A minibinder against the CRISPR protein Cmr5

The starting design was a 71-residue minibinder that lay across a largely helical face of Cmr5, a type III-B/RAMP module-associated protein from a Candidatus Verstraetearchaeota archaeon. All structures were models, and effects on binding were predicted by evaluating those modelled interfaces rather than measured.

Target sequence: MSRENERLAIELNKGLAKLGDALINFLFSSAKTKATNTPTGGRVPNKVLSKALKYANICLDMFSYGELKDKADLVEAIIAYAWLNRILTLQELEEILVAYLRRLQFNSLELEKELLAKGFASVLKTIIERLSVLHGQT

Starting design: QFDEEAAAAEFARDLEAALKEAARHDPALFAVRRRYLDDPETQEQYGKYPALRALLERVKRRGLDDFAADD

Co-folded model of the target and the binder:
């Protein structure tokens, strides 16, 4: 890692994770409602976020996150950082989730969790791709 | 460093814009978003930040029609 990359290392912390939790649950409620045309909502389980991180299979070297012990907190912090730094808008985040949740068959909670994990994995991949372009071009 | 209060204020602005859009175009979505914000866990989580607490207070005071008419 160059000194310039080290100086630009992205610090993730509990504050970002707390904000990310707020963003994610709001976004899930909104995206599921749009995808199903049914007023519905809920909270995203930590297991779904952990699975999303696994599915994304992304390099985390650009982040400094020693404060975050939980994979779900790390996902929350990454998403909050990306939103705050205009890597993604709330609308873009919502649209990605809607695209996956539209594949939902109404009779399977397990399918919903799987689609949501894939949707958040796509969000994470998008964030890393955009951040890599920014760092690689500088 | 990370300014958590400023970040929460920016989130409050984006969230209020999302509420206004729903109030104008999708009342069912507005009701879901409002119900989420009325949840006690959300109230405690958001209420730690002045800008989000102010939004929560506006949501409690104002109904669908007030949000839909807002500039």
């Amino acid at each position: 890692m160059s000194r310039e990359n080290e100086r630009l290392a992205i610090e993730l912390n509990k504050g970002l994770a707390k904000l990310g939790d707020a963003l994610i649950n709001f976004l899930f409620s909104s995206a599921k409602t749009k995808a199903t045309n049914t007023p519905t909502g809920g909270r995203v389980p930590n297991k779904v976020l952990s699975k999303a991180l696994k599915y994304a299979n992304i390099c985390l070297d650009m982040f400094s996150y020693g404060e975050l012990k939980d994979k779900a907190d790390l996902v929350e912090a990454i998403i909050a950082y990306a939103w705050l730094n205009r890597i993604l808008t709330l609308q873009e985040l919502e649209e990605i989730l809607v695209a996956y949740l539209r594949r939902l068959q109404f009779n399977s909670l397990e399918l919903e969790k799987e689609l949501l994990a894939k949707g958040f994995a796509s969000v994470l991949k998008t964030i890393i791709e955009r951040l890599s372009v920014l760092h690689g071009q500088t | 460093q990370f300014d958590e209060e400023a970040a929460a204020a920016e989130f409050a602005r984006d969230l209020e814009a999302a509420l206004k859009e729903a109030a104008r175009h999708d009342p069912a979505l507005f009701a879901v978003r409002r119900r989420y914000l009325d949840d006690p866990e959300t109230q405690e989580q958001y209420g730690k930040y002045p800008a989000l607490r102010a939004l929560l207070e506006r949501v409690k005071r104002r109904g669908l029609d007030d949000f839909a008419a807002d500039d």

The binder's Phe2 and first helix, including Ala7, Phe11 and Leu15, covered a hydrophobic patch around target Leu19, Phe26, Trp83 and Leu84. Its second helix ran from target Phe26 to the loop containing Pro39, and its third met target Asp21, Ala22 and Arg43. Each step mutated the working design, meaning the best so far, and was compared with it.

The first step, Y46D, was predicted to diminish binding sharply. Binder Tyr46 had rested on target Ala22, and with aspartate the model found no reliable placement for the binder. Replacing a ring with a short, charged group probably uncovered a nonpolar surface and may have repelled target Asp21. The starting design was retained.

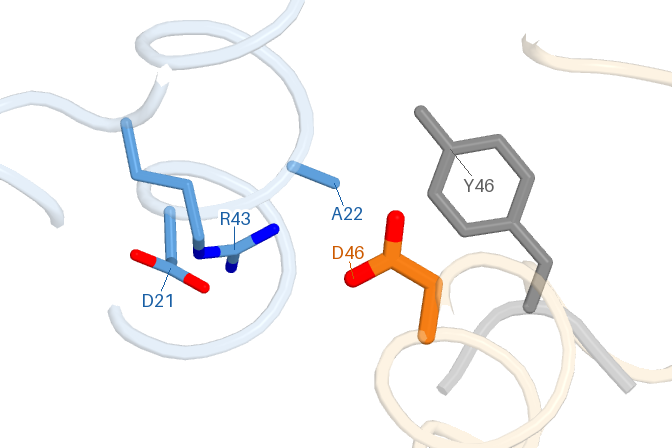
Y46D laid onto the earlier pose near target Asp21, Ala22 and Arg43, with the old side chain gray, the new one orange and target residues blue. Each close-up shows one of several predicted models, with close polar atoms joined by dashes; some don't hold up in repeat predictions, and the text doesn't count them.

A7M underperformed in silico and was discarded. Binder Ala7 had sat against target Leu84, while the methionine variant gave no dependable pose. A plausible reading was that the two surfaces approached too closely here for a long side chain, even a hydrophobic one.

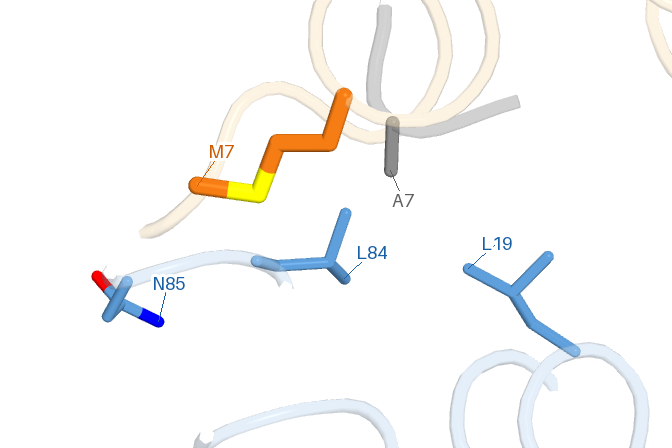
A7M beside target Leu19, Leu84 and Asn85.

R33L left predicted binding about level. Binder Arg33 had lain against target Phe26, hydrogen-bonded to Ser30 and formed a salt bridge with Glu94. Leucine kept only packing against Phe26 and Ser30, but binder Val32 gained contact with target Thr40, and binder Thr42 a hydrogen bond to target Arg43. These gains may have offset the losses. Arginine stayed.

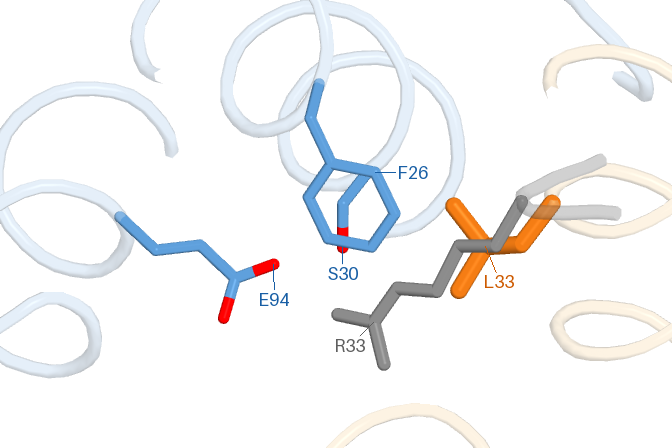
R33L with target Phe26, Ser30 and Glu94.

Y36F was predicted to stabilize the complex greatly, and it entered the working design. Binder Tyr36 had packed against target Asn25 and Phe26. Phenylalanine kept both and reached Ser29, although binder Leu29 lost contact with target Ser30 and Thr33. The tyrosine hydroxyl had shown no hydrogen bond to the target, so removing it probably spared the cost of burying an unpaired polar group and let the ring settle.

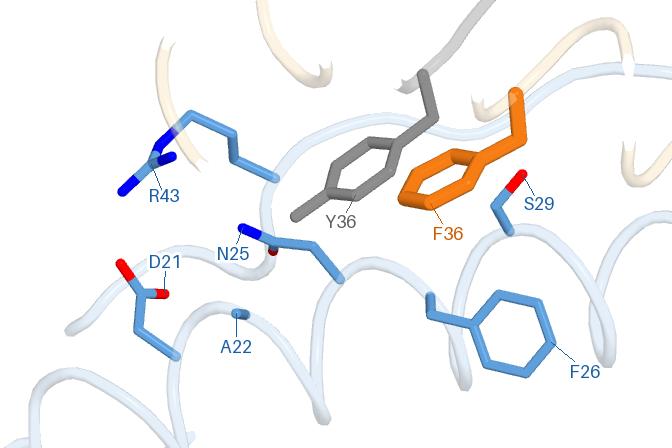
Y36F among target Ala22, Asn25, Phe26 and Ser29.

In the next step, A18R was predicted to diminish binding. Binder Ala18 had no persistent contact, whereas arginine reached target Leu90 and Gln91 and formed a salt bridge with Glu94. The added contacts did not explain the result, although competition with binder Arg33 for the same glutamate was one possibility. The mutation was dropped.

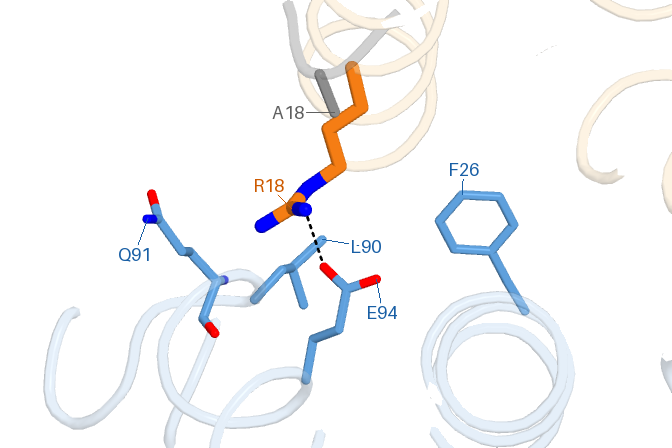
A18R near target Phe26, Leu90, Gln91 and Glu94.

V32G underperformed in silico by a wide margin, so valine remained. Binder Val32 had nestled against target Thr33 and Pro39, and without it the binder could not be placed with confidence. Glycine offers no side chain and tends to loosen helices, and this design apparently depended on valine for its hold on the target loop.

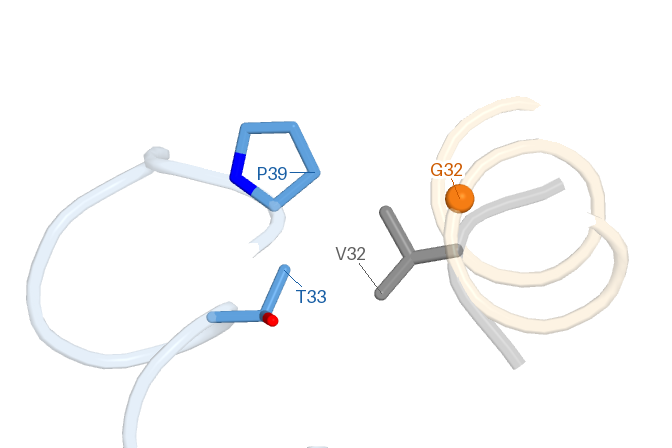
V32G laid onto the earlier pose beside target Thr33 and Pro39.

Y49W was predicted to boost binding and was carried forward. From a binder loop, Tyr49 had touched only target Lys18. The broader indole extended to Leu19 and Ala22, probably covering more of the nonpolar face of that helix. Elsewhere, binder Leu29 regained target Thr33, while binder Glu4 lost target Gly15.

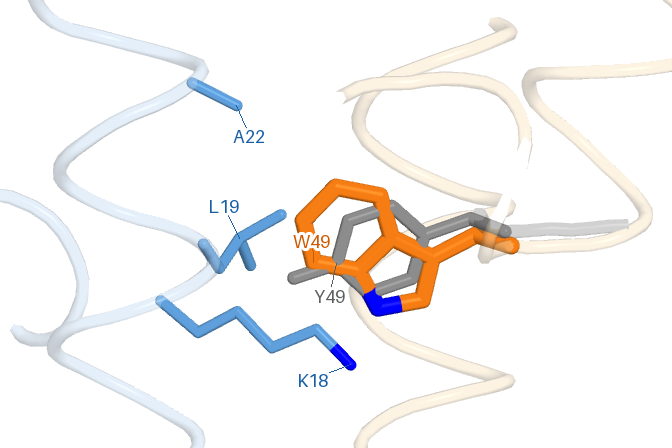
Y49W with target Lys18, Leu19 and Ala22.

The combination E10M+E41L+T42N was predicted to destabilize the complex and was set aside. Binder Met10 kept the contact with target Trp83 and added Leu84, but gave up the salt bridge to Arg86, which binder Asp14 took over. Binder Leu41 only grazed target Arg43, where glutamate had formed a salt bridge, while binder Asn42 preserved threonine's hydrogen bond to that arginine. Binder Gln45 also lost a hydrogen bond to target Asn25. Weaker charge pairing may have contributed, but no single mutation could be blamed.

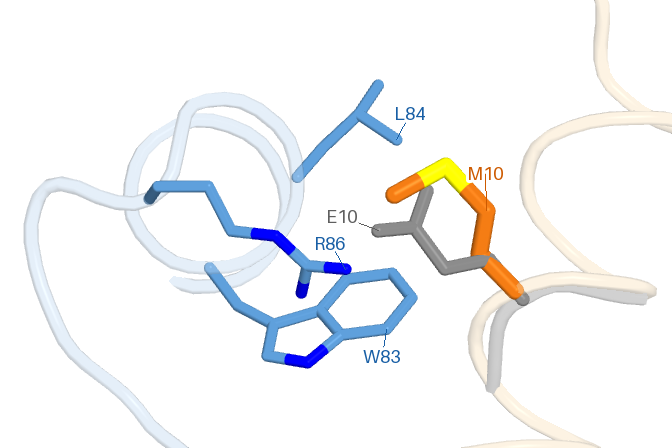
E10M beside target Trp83, Leu84 and Arg86.

D14Q+A28V+V32G outperformed the working design in silico and replaced it. Binder Gln14 retained aspartate's hydrogen bond to target Trp83 and its contact with Leu90, and also packed against the indole. Binder Val28 reached target Asn37, Thr38 and Pro39, where alanine had made no lasting contact. Binder Gly32 merely skimmed the region valine had occupied, while the neighbouring Ala31 came to rest on target Pro39. Salt bridging from binder Glu10 to target Arg86 was lost, as was the hydrogen bond from binder Gln45 to target Asn25.

Because V32G alone had been so unfavorable in an earlier design, its presence here suggested compensation. Binder Val28, one helical turn away, may have taken over the hold on the loop, although the separate contributions were not resolved.

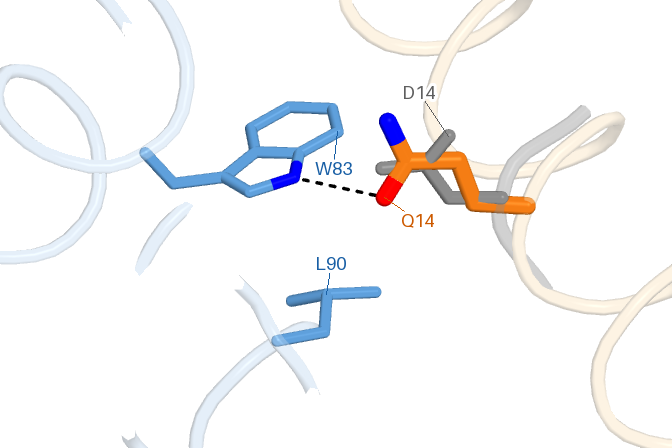
D14Q with target Trp83 and Leu90.

Introduced alone, E10M made little difference to predicted binding and was not kept. Glutamate and methionine both lay against target Trp83. With the salt bridge to target Arg86 already absent, there was presumably little to lose by removing the charge.

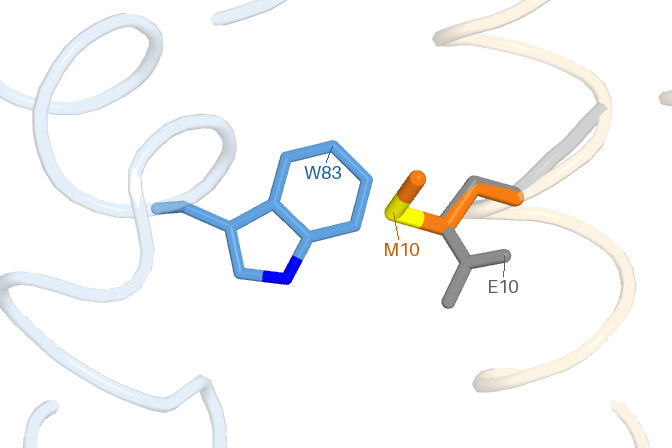
E10M against target Trp83.

G32F was predicted to destabilize the complex. Phenylalanine packed against target Thr33 and Pro39, which glycine had hardly touched, but binder Val28 lost target Asn37 and Thr38, and binder Ala31 lost target Pro39. The ring seemed to prop the helix away from the loop, costing more than it supplied. Glycine was retained.

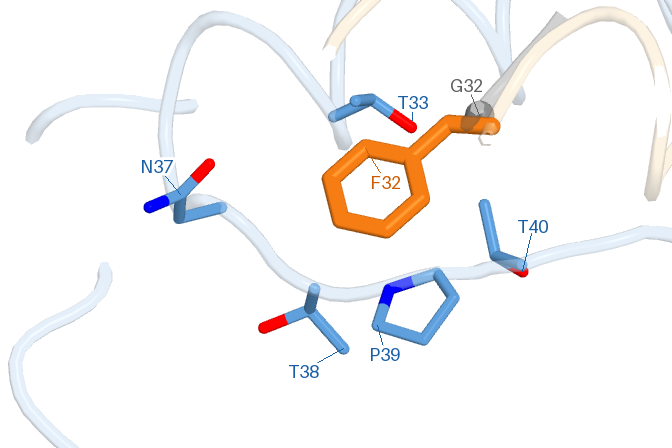
G32F beside target Thr33 and the loop from Asn37 to Thr40.

With R35K, performance in silico was essentially unchanged, and arginine stayed. Binder Arg35 had brushed target Pro39 and Thr40, and lysine leaned on Thr40. Exchanging one long, positive side chain for another probably mattered little at this edge of the interface.

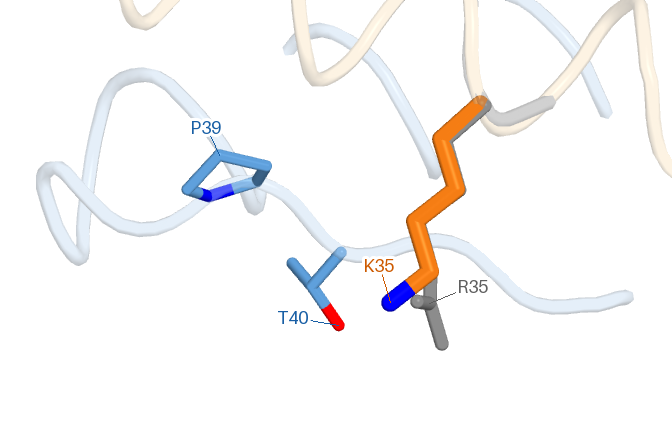
R35K near target Pro39 and Thr40.

E41V likewise had no appreciable effect on predicted binding and was not adopted. Binder Glu41 now packed against target Arg43 without a salt bridge, and valine did the same, suggesting that the charge was dispensable in this design.

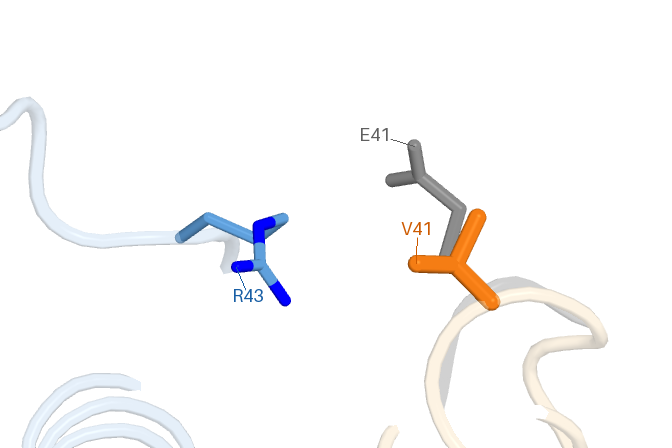
E41V beside target Arg43.

A31Y+G32H+Y46H was predicted to diminish binding severely, leaving the working design in place. Binder Tyr31 lost alanine's contact with target Pro39. Binder His32 met target Thr33, Pro39 and Thr40 and hydrogen-bonded to the Thr40 backbone, but binder Val28 again lost target Asn37 and Thr38. Binder His46 stayed on target Ala22 and added Lys18 and Asp21, trading tyrosine's hydrogen bond to the Ala22 backbone for one to Asp21. Binder Phe36 shifted from target Ser29 toward Ala22, and binder Arg33 came close to the similarly charged target Lys34. The pattern suggested renewed crowding at the loop, though the mutations could not be judged individually.

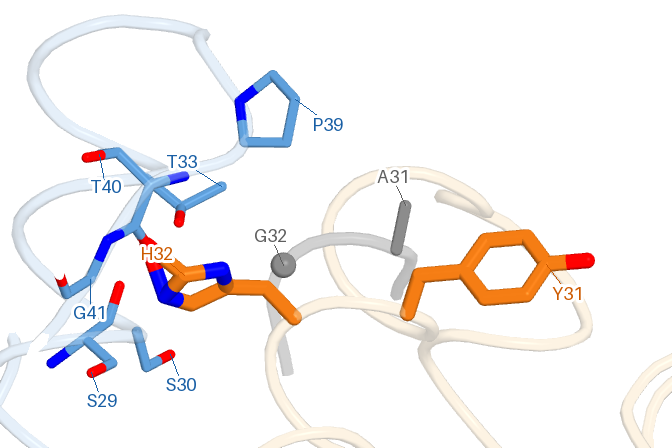
G32H and A31Y near target Ser30, Thr33, Pro39 and Thr40.

Tried again on the current working design, R33L underperformed drastically in silico and was discarded. The binder adopted a different pose, in which Leu33 touched target Leu84 and arginine's contacts with target Phe26, Ser30 and Glu94 were gone. Since the same mutation had been neutral at the outset, the intervening changes may have made the pose more reliant on this polar anchor. Loss of binder Val32, which had gained a contact in the earlier variant, was one possible cause.

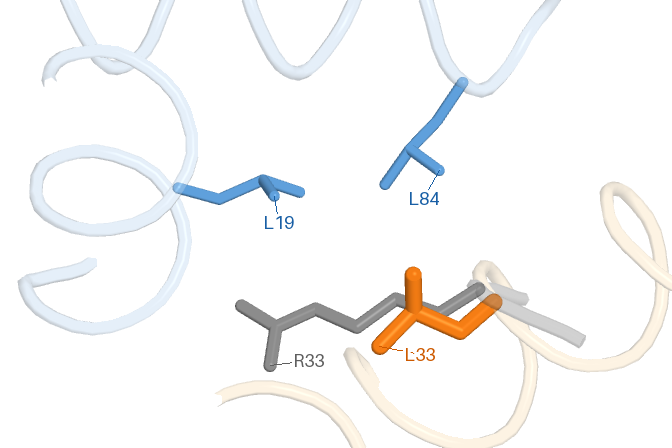
R33L near target Leu19 and Leu84, with the old binder laid onto the new pose.

A31L was predicted neither to stabilize nor to destabilize the complex noticeably, and alanine was kept. Both side chains rested on target Pro39, so leucine's extra bulk apparently found nothing more to engage.

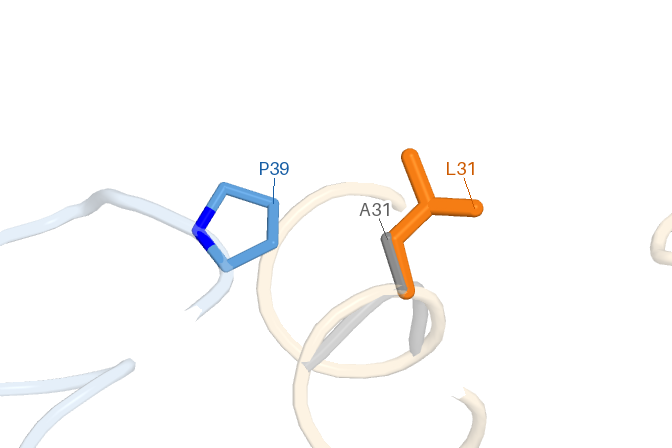
A31L against target Pro39.

The best design overall therefore carried D14Q+A28V+V32G+Y36F+Y49W. It far outperformed the starting design in silico, with a confidently modelled interface.

Final design: QFDEEAAAAEFARQLEAALKEAARHDPVLFAGRRRFLDDPETQEQYGKWPALRALLERVKRRGLDDFAADD

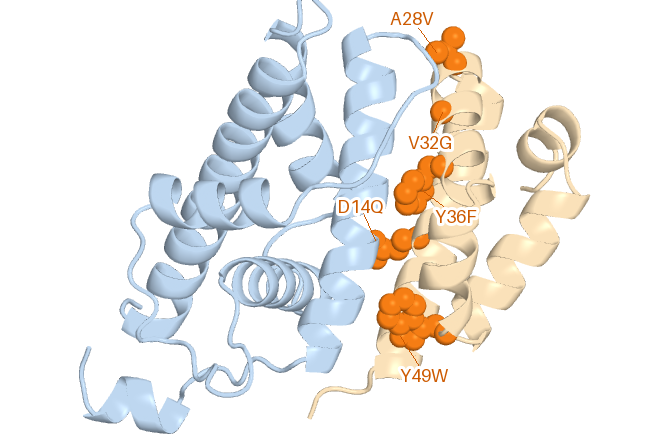
The final complex, with the target pale blue, the binder pale orange and side chains differing from the start as orange spheres.

The predictions favored aromatic cover for the target helix running from Lys18 to Ser29. Binder position 36 preferred phenylalanine to tyrosine, position 49 preferred tryptophan, and position 46 fared far better with tyrosine than aspartate. Binder Phe2, Phe11 and Leu15 completed the hydrophobic surface, though they were never varied. Near target Leu84, the models favored a small residue at binder position 7. Binder Gln14 offered both packing and a hydrogen bond to target Trp83, but was tested only in combination.

At the target's Pro39 loop, the predictions favored a compact hydrophobic contact, supplied by binder Val32 or by Val28 accompanied by Gly32. They argued against leaving both positions without valine, and against bulky rings at position 32 beside Val28. Binder Arg33 was best preserved for target Ser30 and Glu94, whereas a second arginine at position 18 was unfavorable. Binder positions 10, 31, 35 and 41 tolerated the single substitutions tried, making them the most permissive parts of the predicted interface.